# Fitting a nanobody to 7,8-dihydroneopterin aldolase

A methionine projects from a helix of bacterial 7,8-dihydroneopterin aldolase, offering a flexible, hydrophobic side chain beside a strand and a loop. This surface is our target. Every structure and binding outcome below comes from prediction, and none is measured.

Target sequence: MDKVFIRGLEVLTTIGVYEWEKGIRQKLCFDLEMGFDNRPAAATDDINLALDYATLSRKICDHASSKVVELVETMAEQVAMLILADERVQWVKVTLTKPGAVPNAAGVGVEILRHRTPAASAC

Starting nanobody: QVQLQESGGGLVQPGGSLRLSCAASGSSFSSSFLGWYRQAPGKQRELVAAIGSGGGTDYADSVKGRFTISRDNAKNTVYLQMNSLKPEDTAVYYCTALVTSDGYMYWGQGTQVTVSS

Predicted structure:
């Protein structure tokens, strides 16, 4: 399966459970990989058959900046749900990093893999 | 595996209300992120409302203040209360469960909502 990716998508938002986190805006970094068949768009040079990663990036940024969410785990699931609205996306890997959240680490975060449909049962 | 069955769709006048229900069977409902998506003719499917396992809700801007998502874990059911319906809300509405323990999104077959005078 081909994939489309968005790397280093940065958003400033309020996130976290601690009091000091509520008084500042923190950077979140998204790295996204999406299972998507690029062949129809490539064969026809038709933008309507491609994944519109520009619009998708804007939706993710709007979501992340407009919500007050305490956990990166929750944000990652919400972003996965937004991406999987496009029925042509078969799976998404969301890597969400919160830089500077732990003094001795460059960043901490989560990485989740979500699929549009379950694998068919063998039997 | 989770199986989802939507109900409550139909024809309604502008300004009217409908309540969609989605009954789940199979594995872990209570740990899932639940959602309602819709797809209007000629448009891409969009996330309308979502509710997390802890009850936190999220809505598309186009439906905020008019739609309410809720869940009843005892009945394995998710609801979408749709008030102040507009013609632009006309779509097939799909119930979903993102089951975080297996990493799969499960989909219902969809229910038609038509808002027309």

Numbering is sequential along each chain, with no antibody scheme. The methionine is target M81, initially surrounded by binder F33, Y37, L47, A50 and M105. Each variant edits the baseline, meaning the best nanobody so far, and is compared with it.

## 1. G35E and G103R

With G35E in CDR1 and G103R in CDR3, predicted affinity falls sharply, and no reliable pose emerges. In the baseline, G35 grazes target M81, while G103 makes a main-chain hydrogen bond with target H115. Either glycine's site may be unable to house a large, charged side chain.

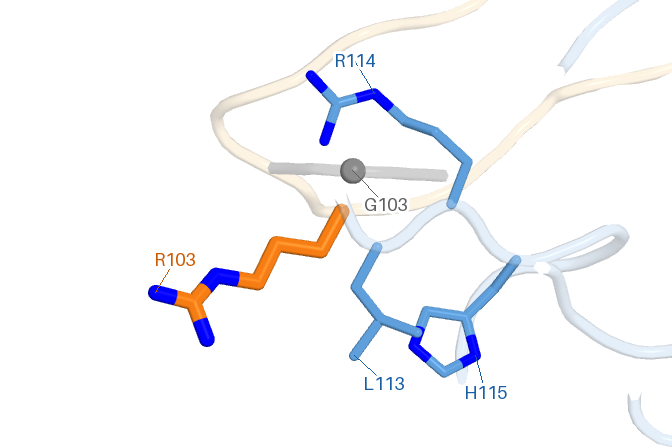
G103R, laid onto the earlier design's pose, with the old residue gray, the new one orange, and target L113, R114 and H115 blue. Throughout, dashed lines are the polar contacts of just the one model drawn; only those that persist from model to model count as bonds in the text.

## 2. M105E

M105E, in CDR3, underperforms badly in silico. The methionine lies against target M81, L84 and R116, and its backbone pairs with target H115. Glutamate leaves the binding mode uncertain, probably because burying a carboxylate among hydrophobic side chains is costly.

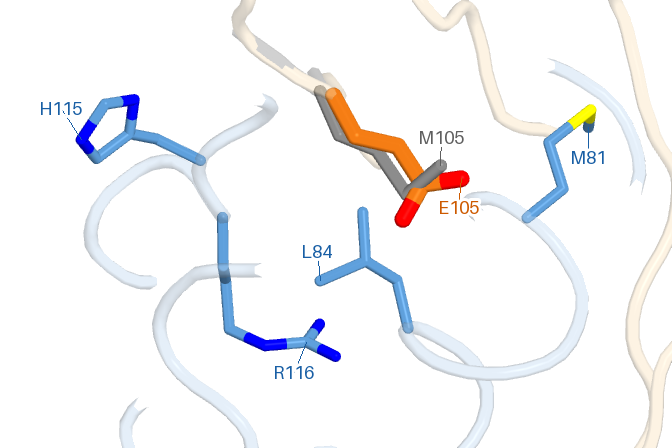
M105E beside target M81, L84, H115 and R116.

## 3. S28G

The S28G variant is expected to be a weaker binder. Neither residue at this CDR1 position holds a target contact, so any effect is presumably indirect. Binder Y59 and M105 gain hydrogen bonds to target K67 and T117, respectively. However, Y106 leaves target P118, and target R116 loses its packing with M105 and its hydrogen bond with W107.

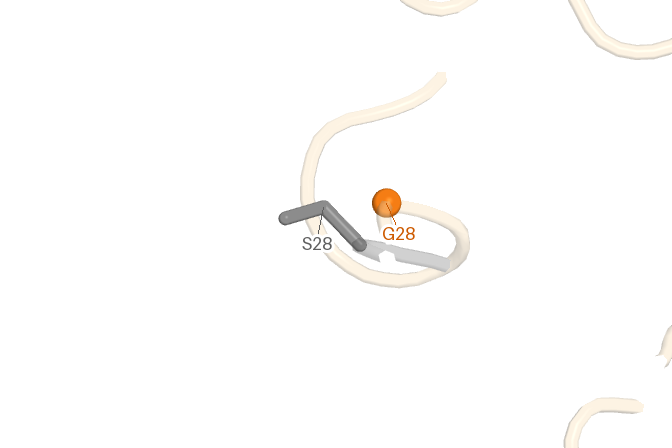
S28G, with no target residue close enough to draw.

## 4. T57A and Y104L

Combining T57A and Y104L makes the modelled interface deteriorate severely. T57, in CDR2, has no stable partner, whereas Y104, in CDR3, rests on target H115, T117 and P118. The variant cannot be placed with confidence, and either edit could be responsible.

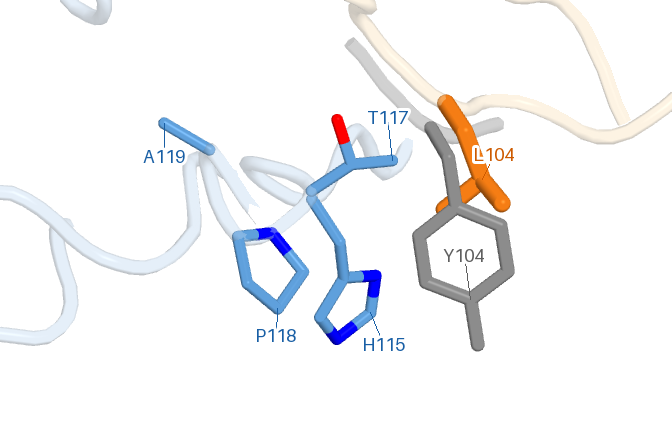
Y104L near target H115, T117, P118 and A119.

## 5. L34M and T100D

Predicted affinity falls steeply with L34M and T100D, and the pose becomes uncertain. L34, in CDR1, only brushes target M81, as T100, in CDR3, does target E77 and R114. Aspartate might be repelled by E77, or methionine might disturb the nanobody's own packing.

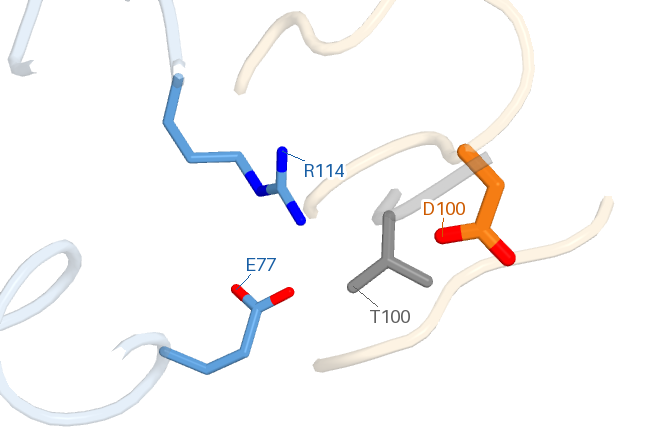
T100D with target E77 and R114.

## 6. S53P and Y104S

Together, S53P and Y104S outperform the baseline in silico, and both are carried forward. Position 53, in CDR2, makes no lasting contact before or after. S104 retains target P118 but gives up H115 and T117, and binder F33 loses its contact with target M81. These losses do not explain the gain, though proline may help by stiffening its loop.

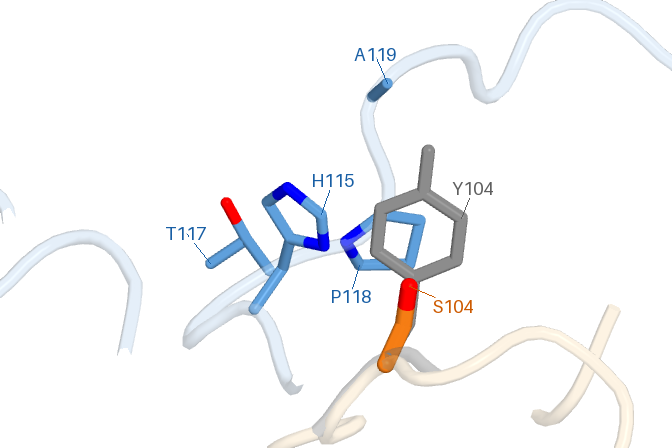
Y104S alongside target H115, T117, P118 and A119.

## 7. S104N

The modelled interface improves with S104N, which joins the baseline. Asparagine sits against target P118 just as serine does, so the contacts offer no clear reason. Its somewhat longer, neutral polar side chain may fit this loop more closely.

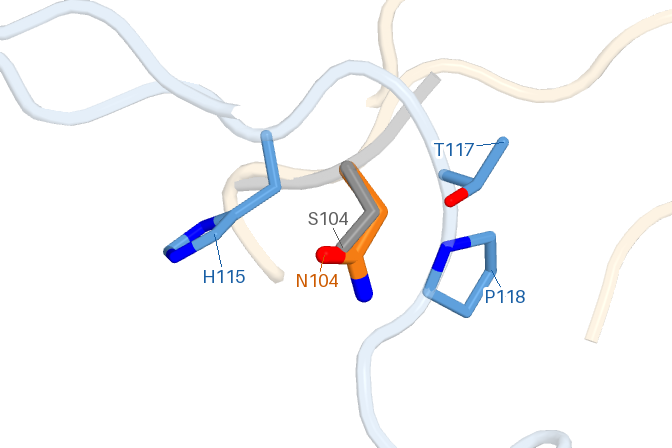
S104N next to target H115, T117 and P118.

## 8. L98W and Y106F

The CDR3 pair L98W and Y106F is expected to give a much weaker binder. Baseline L98 touches target R114 and Y106 touches target P118, but the variant finds no dependable pose. Crowding by tryptophan is plausible, although loss of the tyrosine hydroxyl could also matter.

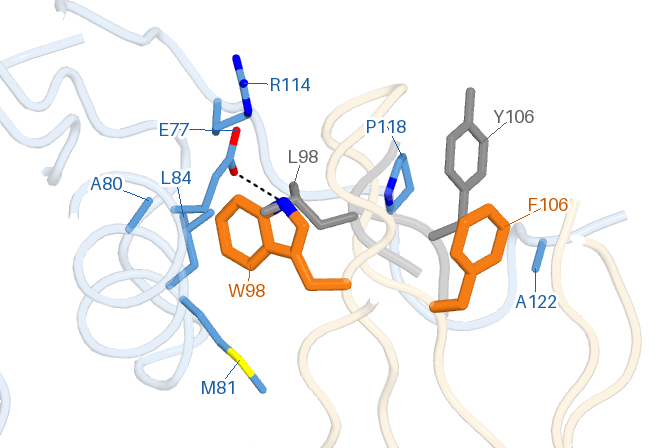
L98W and Y106F amid target residues including E77, M81, R114 and P118.

## 9. M105L

M105L leaves predicted affinity about level, and the baseline keeps methionine. Leucine preserves the contact with target L84 and the backbone bond to H115, while trading packing on target M81 and R116 for backbone hydrogen bonds to T117. Set beside M105E, this suggests that hydrophobic character matters more here than exact shape.

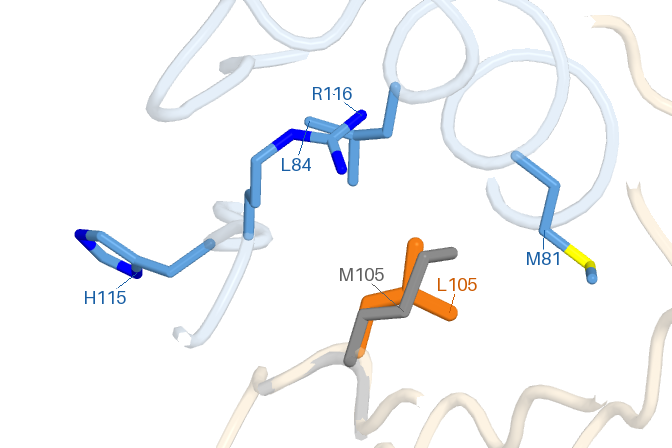
M105L with target M81, L84, H115 and R116.

## 10. D58Y and L98F

A variant carrying D58Y and L98F underperforms heavily in silico, with no trustworthy pose. The first edit removes a CDR2 salt bridge to target K67, and the second enlarges the residue touching target R114. Both aromatic replacements of L98 accompany large losses, hinting at limited room, but neither is tested alone.

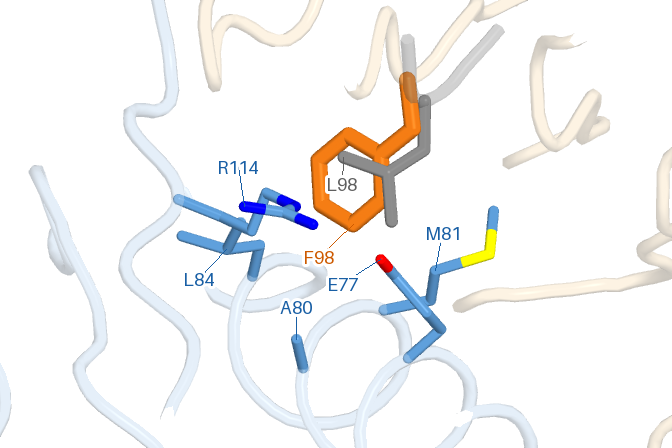
L98F among target E77, A80, M81, L84 and R114.

## 11. N104K

With N104K, the modelled interface deteriorates markedly. Binder residues 104 and 106 both move from target P118 to T117, to which M105 gains backbone hydrogen bonds. Target R116 loses its packing with M105 and its hydrogen bond with W107. The long, positive lysine appears to unsettle the fit of CDR3 along this loop.

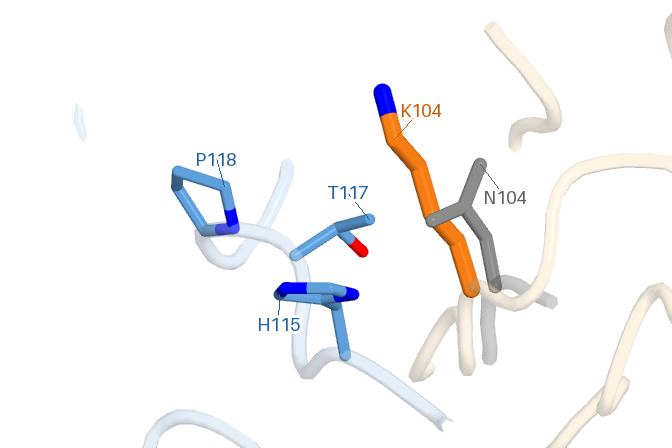
N104K near target H115, T117 and P118.

## 12. G56I and D58F

Predicted affinity rises with G56I and D58F, and both CDR2 edits enter the baseline. Phenylalanine gives up the salt bridge to target K67 but lies against H63, K67 and L82. I56 skims target Q78, where glycine has no steady partner, and binder T100 now settles against target R114. Broader nonpolar contact may outweigh an exposed ion pair, though the two edits cannot be credited separately.

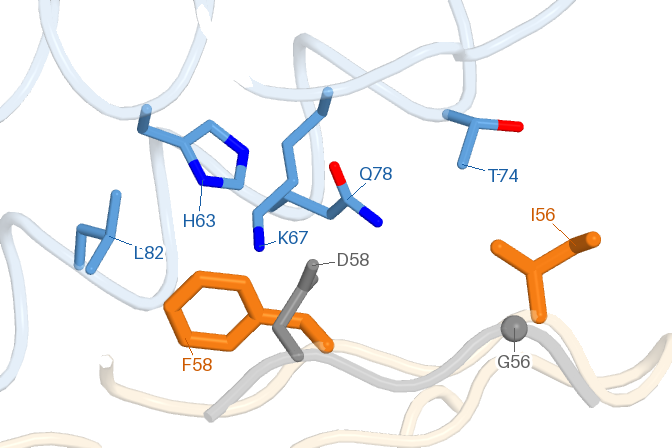
D58F and G56I with target H63, K67, T74, Q78 and L82.

## 13. A50R and T100K

A far weaker binder is expected from A50R and T100K, and its placement is unresolved. In the baseline, the small A50 of CDR2 meets target M81, and T100 meets target R114. Arginine may overcrowd the methionine, while lysine could bring like charges together.

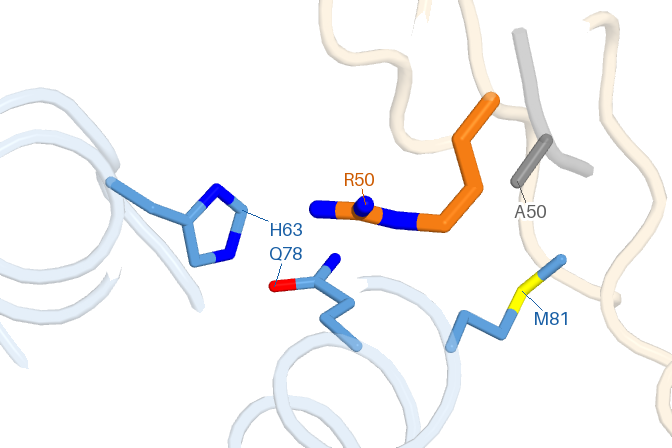
A50R beside target H63, Q78 and M81.

## 14. L34V and T100S

L34V with T100S underperforms in silico. Residue 34 still only grazes target M81, but serine reduces threonine's packing on target R114 to a light touch on E77 and R114. The missing methyl group may matter, and a new contact between binder Y37 and target M81 apparently does not compensate.

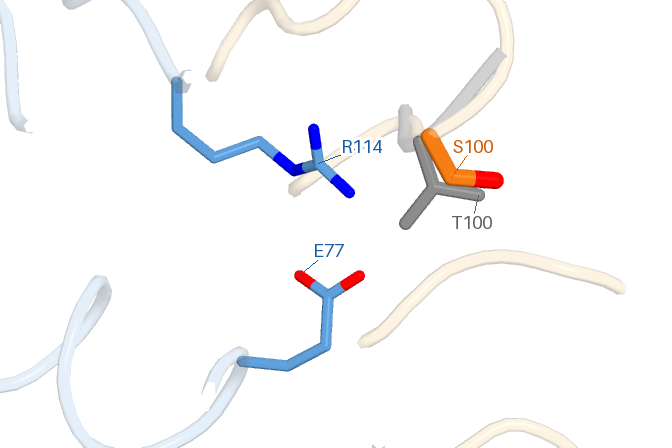
T100S near target E77 and R114.

## 15. F58Q and T100Y

The modelled interface deteriorates under F58Q and T100Y. Glutamine keeps target H63 and adds packing and a hydrogen bond at Q78, but loses K67 and L82. Y100 makes only glancing contact with target E77 and R114. Binder Y37 and L98 replace A50 against target M81, and W107 loses its bond to target R116. Poorer packing at either edited site could account for the decline.

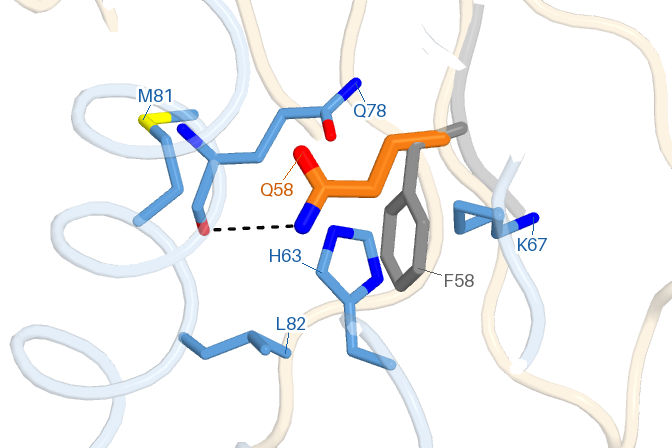
F58Q among target H63, K67, Q78, M81 and L82.

## 16. Y59L and Y106I

After Y59L and Y106I, predicted affinity falls. Residue 59, in CDR2, loses a faint touch on target K67, and residue 106 shifts from target P118 to T117. Binder T100, N104 and M105 lose packing on target R114, P118 and R116, respectively. This loosening seems to outweigh a salt bridge from binder R45 to target E87 and new M105 backbone bonds to target T117.

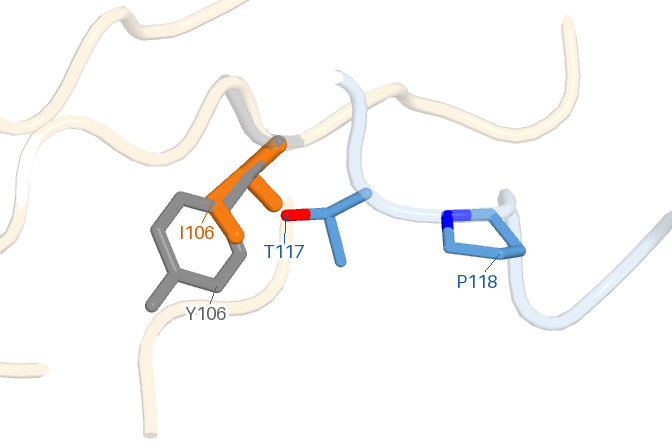
Y106I with target T117 and P118.

## What this target wants

The best design is variant 12, which carries S53P, G56I, D58F and Y104N relative to the start. It far outperforms the starting nanobody in silico, and its interface is predicted with confidence.

Final nanobody: QVQLQESGGGLVQPGGSLRLSCAASGSSFSSSFLGWYRQAPGKQRELVAAIGPGGITFYADSVKGRFTISRDNAKNTVYLQMNSLKPEDTAVYYCTALVTSDGNMYWGQGTQVTVSS

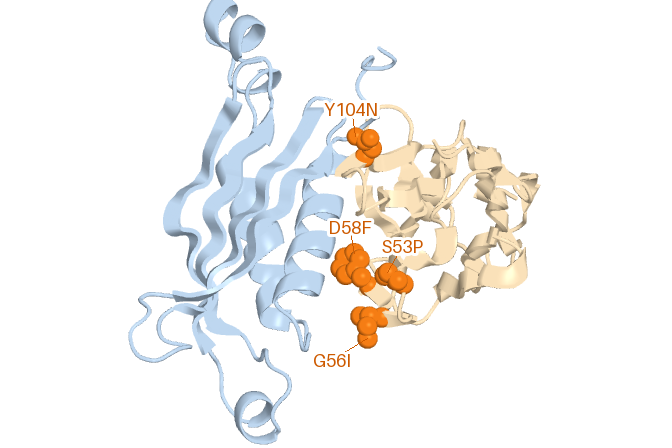
The final complex, with the target pale blue, the binder pale orange and side chains that differ from the start as orange spheres.

The predictions favor hydrophobic cover for target M81, L82, L84 and A85, supplied by framework Y37 and L47, a small A50, and methionine or leucine at 105. Phenylalanine at 58, introduced together with I56, extends that cover toward target H63 and K67.

Along the target's strand and loop, binder G103 and M105 pair with the backbone of H115, and W107 bonds to that of R116. The favored arrangement keeps binder L98 and T100 on target R114, and Y106 on target P118. Position 104 does best with a compact, neutral polar residue, especially asparagine.

The clearest things to avoid in these models are glutamate at 105 and lysine at 104. Paired edits also caution, less firmly, against aromatic bulk at 98 and charge at 35, 50, 100 or 103. Even glycine at 28, away from the interface, lowers predicted affinity.